# Fitting an antibody to a Vibrio acyl-CoA synthetase

The target is an acyl-CoA synthetase from Vibrio, possibly just one domain of it. The binder, an antibody Fv, sits at a site that combines helix, strands and loops.

Target sequence: MNALSLIVTGLALSSTLSYASSFKEATTHQRAQFVTDSVSSEAKAEDLANKFVAEMYEKDSLALSQKLPTRHRRADKRTFEITSTSVHYKTELRHGGVPAVQGVIDVKYTYTYRAKK

Starting design: VH: QVQLVQSGAEVKKPGSSVKVSCKASGGSFRNSIISWVRQAPGQGLEWMGGILVEFKAPNYAQKFQGRVTITADESTSTAYMELSSLRSEDTAVYYCARQPLPNFHDEPPPNRGLDIWGQGTTVTVSS VL: QSALTQPASVSASPGQSITISCTGTSSDSGFLSRVSWYQQHPGKAPKLLIFDVDNRASGVSHRFSGSKSGNTASLTISGLQAEDEADYYCSSRRSPFRAVFGTGTKVTVL

Here is the predicted structure of the unmutated complex.
């Protein structure tokens, strides 16, 4: 895997509550962003991004919880799930106009956690 | 209306391969997962694998790893499942089924499971 | 490869209610939070009834409902009718799209 950066874009939560003793179960909706290595063309950046997405979609919930930000103390790491993914590309010019292209991968995901009543 | 139409029944000899097609119409092919599920006579449903169409990212059940290849062709809105080294126990009905994925820009969606199924393709493996 | 156990068969008379269980072999509560239920009539493809434990698919009768408690998901069919005679499968996923199907339950309407 060649994606080296994590950019966390914490988002507003949409929660589903369940009732229990001193805690209630809730679902949260989150976003995270990843950036590929810089490469010389958009086609190469696309190959890197597609590989990263494929690897993310192979992961079970626990593995996802190790890759995706957890924002709650009582998050159930066995409930992490990717809901959608988007990729776009950015180009910077270096050393007198030499292009450097990166894939920017946005991931939406959910997990459940136990919230205090 | 969203439909999945599969290729016709096949009779195969042991050791050969079969490739089943699954053509989608209506709805977004690109924003979906196409899964392949088989059912041997008198048996339950068995997930074989699937493909994240937009990213051409297949995922296979461990039991079929090395024997199954799942692909998708966006230009024809068709997914394919190829199973090699066929044995008599591979005799089954093979289904394709769709799980829609939301547009990234949309609100968090309900995950609808496998909401559309093809009609099934009977594959018979016999001497 | 099935991690979801269902009773082999359930039967009842028309008008009665039945409940089909779907029990995980692990205490993975996240796994059971993604349970779907499918109905399959003989010779036909499966049809999605319930997704994400308790959400009815479009066009599915309110006689079908789903629930979860601990390590068990349940499908309830109230007001049993002759057309409900079919096989029923629960399913869940271990990752974004890797599915596991239950062992299946044959429902007989007496």
């Amino acid at each position: 895997m060649n994606a080296l950066s994590l950019i966390v874009t914490g988002l507003a939560l949409s929660s589903t509550l369940s009732y229990a003793s001193s805690f209630k179960e809730a679902t949260t909706h989150q976003r995270a962003q990843f950036v590929t290595d810089s490469v010389s063309s958009e086609a190469k950046a696309e190959d890197l991004a597609n590989k990263f997405v494929a690897e993310m979609y192979e992961k079970d919930s626990l593995a996802l919880s190790q890759k995706l930000p957890t924002r709650h103390r009582r998050a159930d790491k066995r409930t992490f799930e990717i809901t959608s993914t988007s990729v776009h590309y950015k180009t910077e010019l270096r050393h007198g106009g030499v292009p450097a292209v990166q894939g920017v991968i946005d991931v939406k995901y959910t997990y459940t956690y136990r919230a205090k009543k | 209306q969203v439909q999945l139409v599969q290729s016709g029944a096949e009779v195969k000899k042991p050791g050969s391969s079969v490739k089943v097609s699954c053509k989608a119409s209506g709805g977004s092919f690109r924003n979906s997962i196409i899964s392949w599920v088989r059912q041997a006579p008198g048996q339950g449903l068995e997930w074989m694998g699937g493909i994240l169409v937009e990213f051409k990212a297949p995922n296979y059940a461990q039991k079929f790893q090395g024997r199954v290849t799942i692909t998708a062709d966006e230009s024809t809105s068709t997914a394919y499942m190829e199973l090699s080294s066929l044995r008599s126990e591979d005799t089954a009905v093979y289904y394709c089924a769709r799980q829609p994925l939301p547009n990234f820009h949309d609100e968090p969606p309900p995950n609808r499971g496998l909401d559309i199924w093809g009609q099934g393709t009977t594959v018979t493996v016999s001497s | 490869q099935s991690a979801l156990t269902q009773p082999a068969s359930v039967s009842a008379s028309p008008g009665q209610s039945i409940t089909i269980s779907c029990t995980g072999t692990s205490s993975d509560s996240g796994f059971l939070s993604r349970v779907s239920w499918y109905q399959q009539h003989p010779g036909k493809a499966p049809k999605l009834l319930i997704f994400d434990v308790d959400n009815r698919a479009s066009g599915v009768s309110h006689r079908f409902s789903g629930s979860k408690s601990g390590n068990t998901a349940s499908l309830t069919i109230s007001g049993l009718q002759a057309e409900d005679e079919a096989d029923y499968y629960c399913s869940s996923r271990r990752s974004p799209f890797r599915a596991v199907f239950g062992t299946g339950t044959k429902v007989t309407v007496l």

Numbering runs sequentially along each chain. The target's helical surface includes V53, A54, Y57 and E58, while its strands supply E81 through V87 and D106 through K108. All structures and binding effects here are computed, and none is measured in a laboratory. Each mutant is compared with the parent, the best design so far.

## CDR-H2 and the target helix

Problem: What does heavy-chain F55L do in CDR-H2?

Solution: The modelled interaction gets weaker, and the parent stays. Phenylalanine spans target V53 on the helix and T85 and V87 on a strand. Leucine reaches only helix residues N50, V53 and A54, while heavy-chain A57 loses target A54. Bridging helix and strand appears to matter.

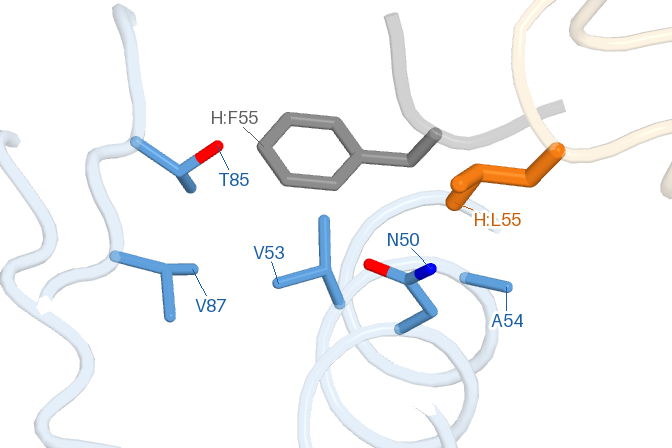
Heavy-chain F55L, with the old side chain gray, the new one orange, and target N50, V53, A54, T85 and V87 blue. Each close-up shows one of several predicted models, with close polar atoms joined by dashes; the text goes by what most predictions agree on, which may be fewer bonds.

Problem: How does a flexible side chain fare there, in heavy-chain F55M?

Solution: It underperforms badly in silico and is dropped. The complex cannot be placed reliably, so what replaces the ring's contacts with target V53, T85 and V87 is unknown.

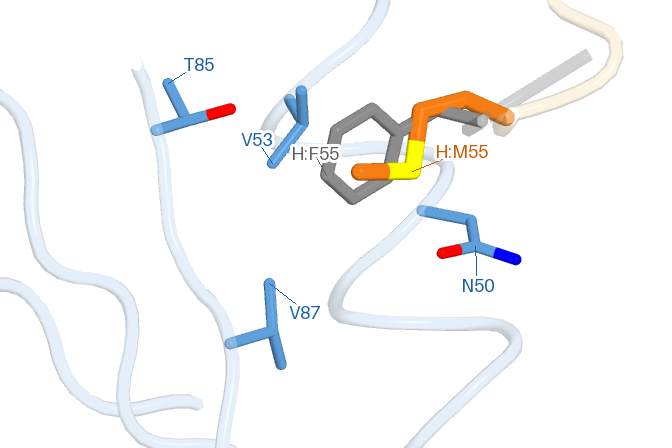
Heavy-chain F55M with target N50, V53, T85 and V87.

## The light-chain loops

Problem: What follows from light-chain P96H in CDR-L3?

Solution: Predicted affinity increases, and this mutant becomes the parent. Proline rests against target Y57. Histidine keeps that contact, reaches E81 and I82, and hydrogen-bonds to the I82 backbone, which proline's side chain cannot do. Heavy-chain N59 also gains a hydrogen bond to target E58, and heavy-chain P108 meets target T83. A polar ring seems to suit this junction of helix and strand.

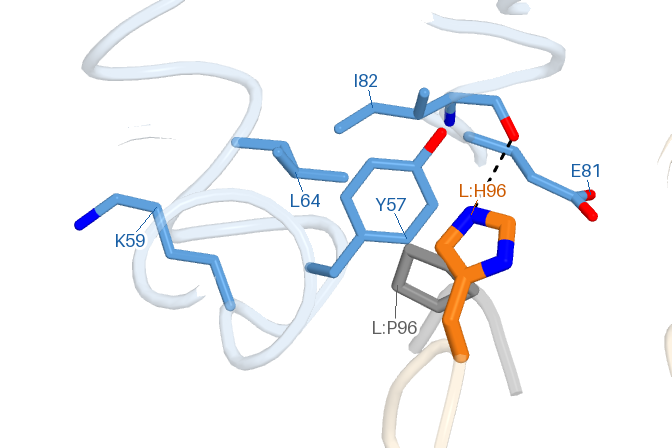
Light-chain P96H with target Y57, K59, L64, E81 and I82.

Problem: What happens when light-chain R34N removes a charge from CDR-L1?

Solution: Predicted affinity holds about steady, so the parent stays. Arginine forms a salt bridge with target E81, whereas asparagine makes no lasting contact. That bridge appears dispensable.

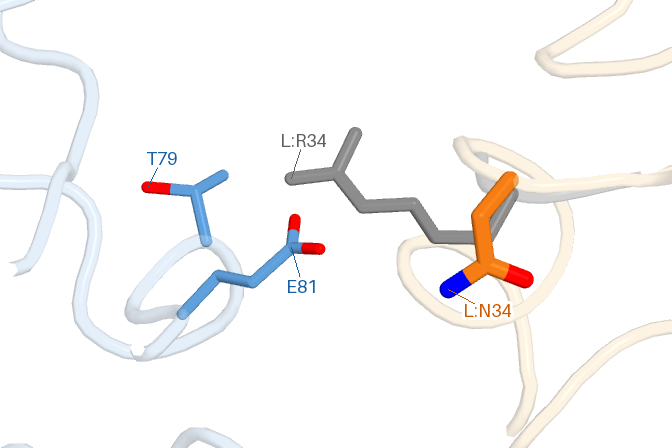
Light-chain R34N with target T79 and E81.

Problem: What about a hydrophobic replacement, light-chain R34L?

Solution: The mutant roughly ties with the parent in silico and is not kept. Leucine lies against target E81 in place of the salt bridge, and heavy-chain P108 loses target T83. The position seems to tolerate quite different chemistries.

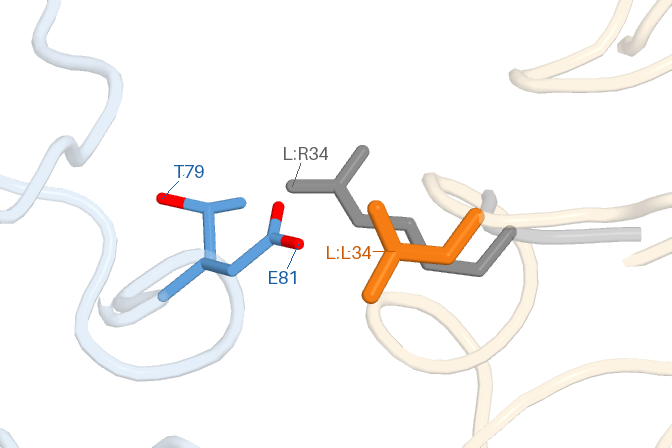
Light-chain R34L with target T79 and E81.

## CDR-H3 and CDR-L3

Problem: How does CDR-H3 respond to heavy-chain P102N?

Solution: The modelled interaction is essentially unchanged, and proline stays. It sits against target T83, while asparagine only grazes T83 and S84. Heavy-chain F104 and P108 lose target R31 and T83 respectively, suggesting that those contacts contribute little.

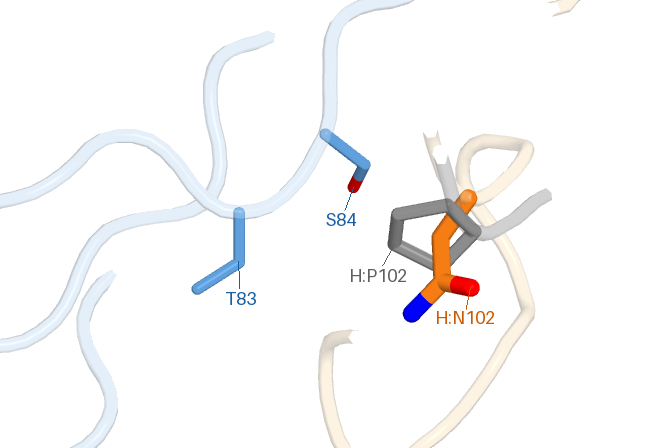
Heavy-chain P102N with target T83 and S84.

Problem: What comes of adding bulk to CDR-L3 with light-chain S95F?

Solution: Predicted affinity decreases, so serine remains. Serine nestles against target E58, whereas phenylalanine meets D60 and S61 and the antibody shifts. Heavy-chain N59 loses its hydrogen bond and packing with target E58, and heavy-chain P108 leaves target T83. The ring may be too large for the original fit.

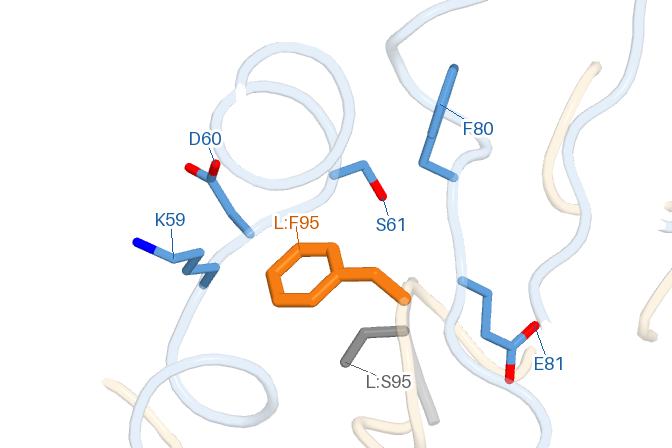
Light-chain S95F with target K59, D60, S61, F80 and E81, the parent overlaid on the new pose.

Problem: How does heavy-chain F104N, a swap from ring to amide in CDR-H3, turn out?

Solution: It underperforms in silico and is set aside. Phenylalanine covers target R31, S84, T85, S86, D106, V107 and K108, and its backbone hydrogen-bonds to K108. Asparagine merely brushes S84, probably being too small and polar to cover these strands.

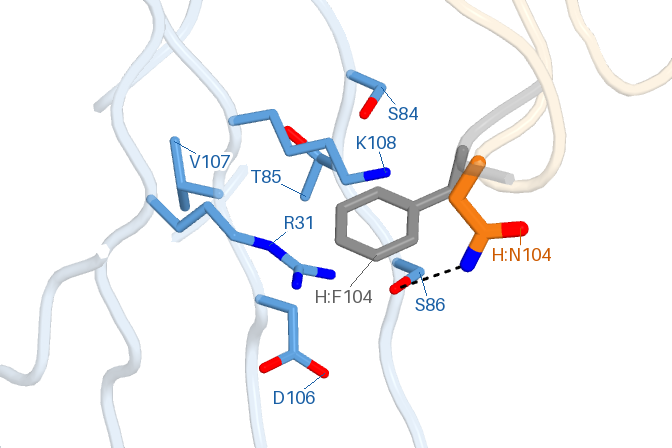
Heavy-chain F104N with target R31, S84, T85, S86, D106, V107 and K108.

Problem: What is the effect of light-chain R94Y in CDR-L3?

Solution: Predicted affinity hardly moves, and the parent is retained. Arginine skims target D60, and tyrosine just as lightly skims K59, D60 and S61. Light-chain R34 gains a hydrogen bond to target S61 without evident benefit. The edited position looks peripheral.

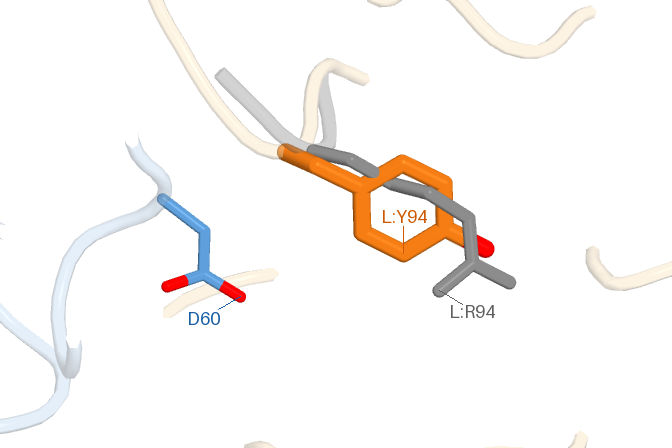
Light-chain R94Y with target D60.

## Across the helix and strands

Problem: How does heavy-chain F55M fare now that the parent carries light-chain H96?

Solution: The modelled interaction gets weaker, so phenylalanine stays. Methionine keeps target N50 and V53 but gives up T85 and V87. Like leucine, it holds the helix and misses the strand, suggesting that hydrophobicity alone is insufficient.

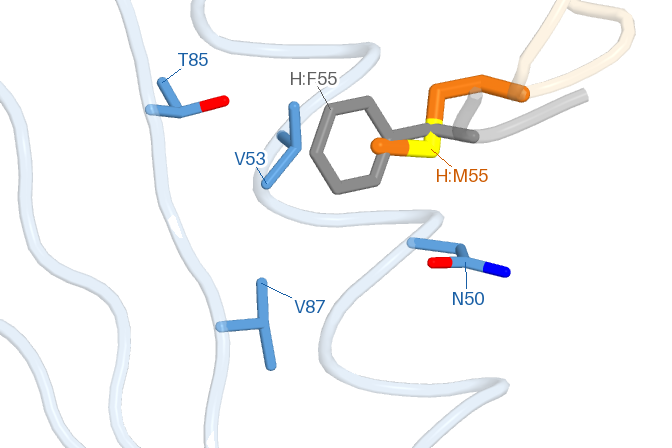
Heavy-chain F55M with target N50, V53, T85 and V87.

Problem: What does heavy-chain L52S do in CDR-H2?

Solution: Predicted affinity decreases sharply, and the edit is discarded. Both side chains touch target Y57, but with serine the antibody repositions. Heavy-chain F55 picks up target Y57 and light-chain R34 picks up target T79, while heavy-chain N59 and P108 lose target E58 and T83 respectively. Leucine's nonpolar bulk may keep the antibody seated.

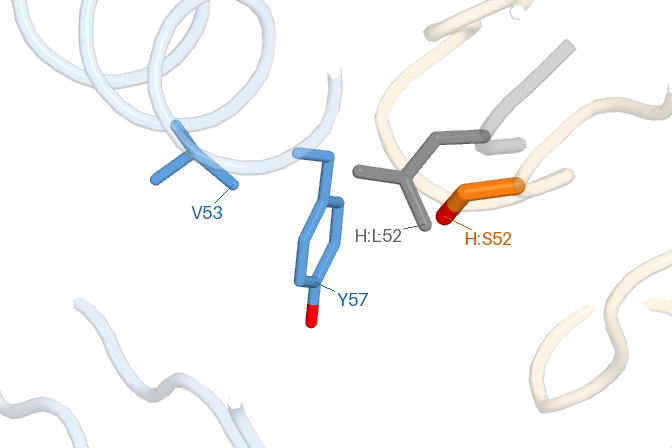
Heavy-chain L52S with target V53 and Y57.

Problem: What if light-chain R93E reverses a charge in CDR-L3?

Solution: The mutant underperforms by a wide margin in silico, and arginine stays. The parent's arginine forms a salt bridge with target E81, while the mutant yields no dependable arrangement. Repulsion between the glutamates is a plausible cause.

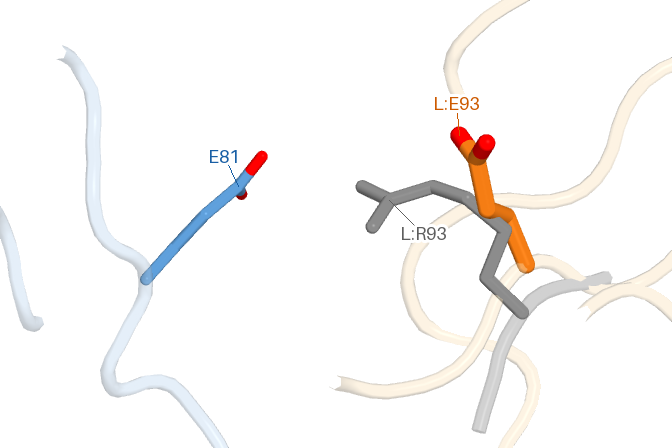
Light-chain R93E overlaid on the parent's pose, with target E81.

Problem: How does an aliphatic side chain do in CDR-H3, with heavy-chain F104L?

Solution: Predicted affinity decreases, leaving the parent in place. Leucine holds none of the ring's strand contacts, and heavy-chain F55 and P108 lose target T85 and T83 respectively. New contacts from heavy-chain L101 to target Y57 and from light-chain R34 to target S61 and F80 do not compensate. Together with the asparagine mutant, this points to a need for a broad ring.

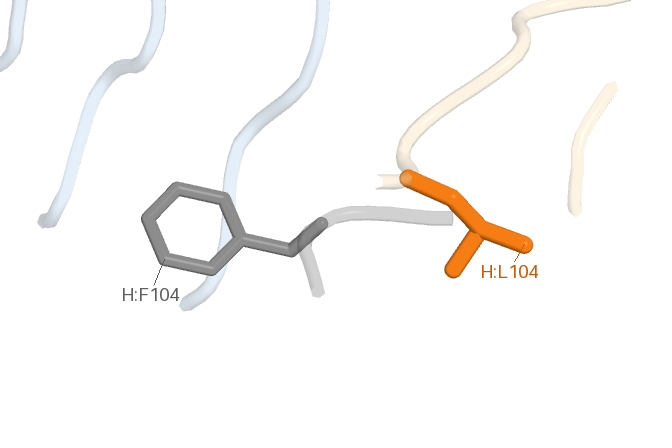
Heavy-chain F104L, the parent overlaid on the new pose, with no target residue near enough to draw.

Problem: What results from heavy-chain N59D in CDR-H2?

Solution: The modelled interaction gets much weaker, so asparagine is retained. Its amide lies against target E58 and hydrogen-bonds to it. With aspartate, the antibody's placement is uncertain. The likely reason is that a hydrogen-bond donor becomes a negative charge beside another one.

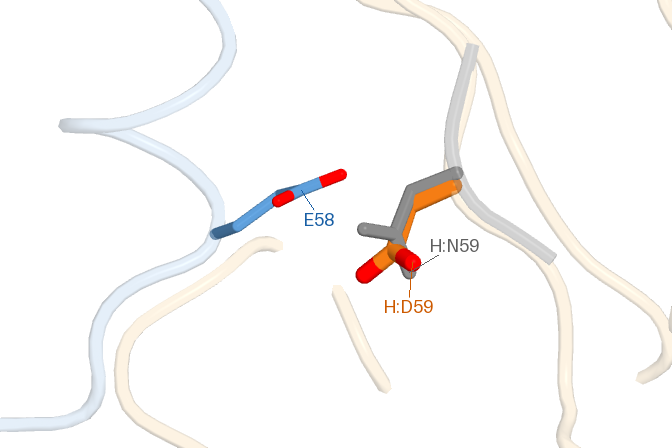
Heavy-chain N59D overlaid on the parent's pose, with target E58.

## CDR-H2 and CDR-L3 around the helix

Problem: What happens when heavy-chain E54Q neutralizes a charge in CDR-H2?

Solution: This mutant outperforms in silico and becomes the parent. Neither side chain touches the target consistently, so contacts do not explain the gain. Less negative charge facing a site with several acidic residues might help.

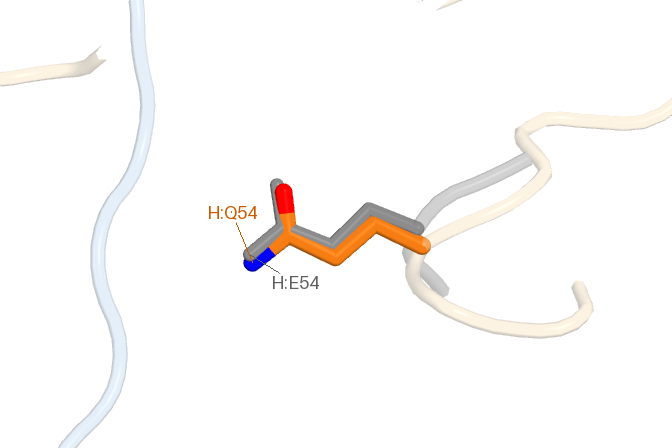
Heavy-chain E54Q, with no target residue near enough to draw.

Problem: How does the same loop take heavy-chain A57V?

Solution: Predicted affinity decreases, and alanine stays. Valine keeps alanine's contact with target A54 and adds N50, but heavy-chain N59 no longer packs against target E58. The branched side chain may crowd a close fit.

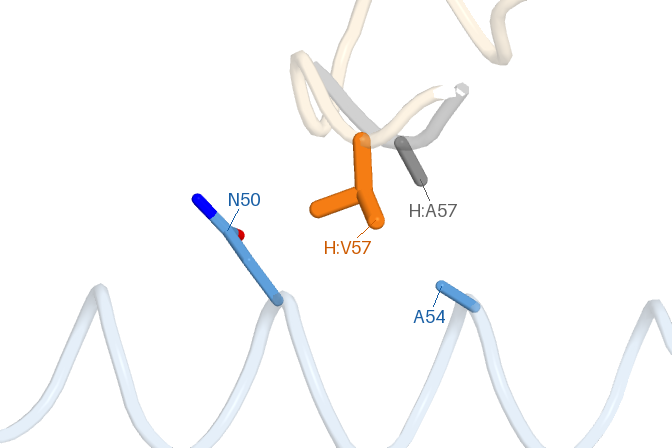
Heavy-chain A57V with target N50 and A54.

Problem: What does light-chain F97M do in CDR-L3?

Solution: The modelled interaction gets stronger, and the edit is carried forward. Methionine touches target Y57, as phenylalanine does. Elsewhere, light-chain D28 meets target R78, light-chain F31 meets target E81, and light-chain S95 hydrogen-bonds to the target Y57 backbone, although heavy-chain F55 loses its packing against target N50. A flexible side chain may let the light chain settle closer.

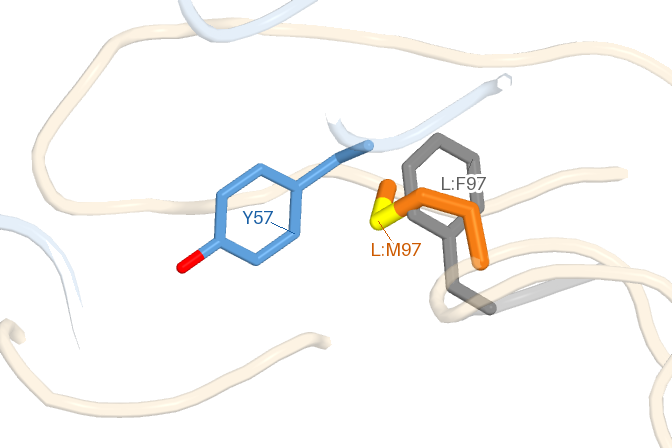
Light-chain F97M with target Y57.

## The whole interface

The best design combines heavy-chain E54Q with light-chain P96H + F97M. It far outperforms the starting design in silico, and its interface is predicted with confidence.

Final design: VH: QVQLVQSGAEVKKPGSSVKVSCKASGGSFRNSIISWVRQAPGQGLEWMGGILVQFKAPNYAQKFQGRVTITADESTSTAYMELSSLRSEDTAVYYCARQPLPNFHDEPPPNRGLDIWGQGTTVTVSS VL: QSALTQPASVSASPGQSITISCTGTSSDSGFLSRVSWYQQHPGKAPKLLIFDVDNRASGVSHRFSGSKSGNTASLTISGLQAEDEADYYCSSRRSHMRAVFGTGTKVTVL

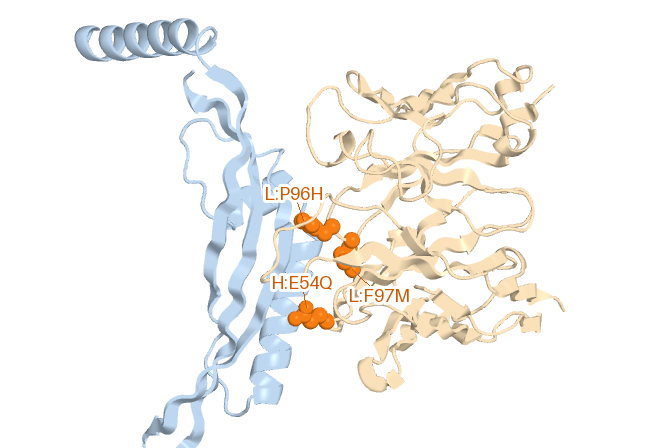
The final complex, with the target pale blue, the binder pale orange and the edited side chains as orange spheres.

The predictions favor phenylalanine at heavy-chain 55, bridging helix and strand, and at heavy-chain 104, covering the strands. Around target Y57, they favor leucine at heavy-chain 52, a hydrogen-bonding histidine at light-chain 96 and a flexible methionine at light-chain 97. Target E58 pairs well with the amide of heavy-chain N59, and target E81 with the positive charge of light-chain R93. Neutral glutamine is preferred to glutamate at heavy-chain 54.

Light-chain 34 and 94 and heavy-chain 102 tolerate the replacements tried. The predictions argue against placing acids opposite target E58 or E81, removing the rings at heavy-chain 55 or 104, shrinking heavy-chain 52 to serine, and adding bulk at heavy-chain 57 or light-chain 95.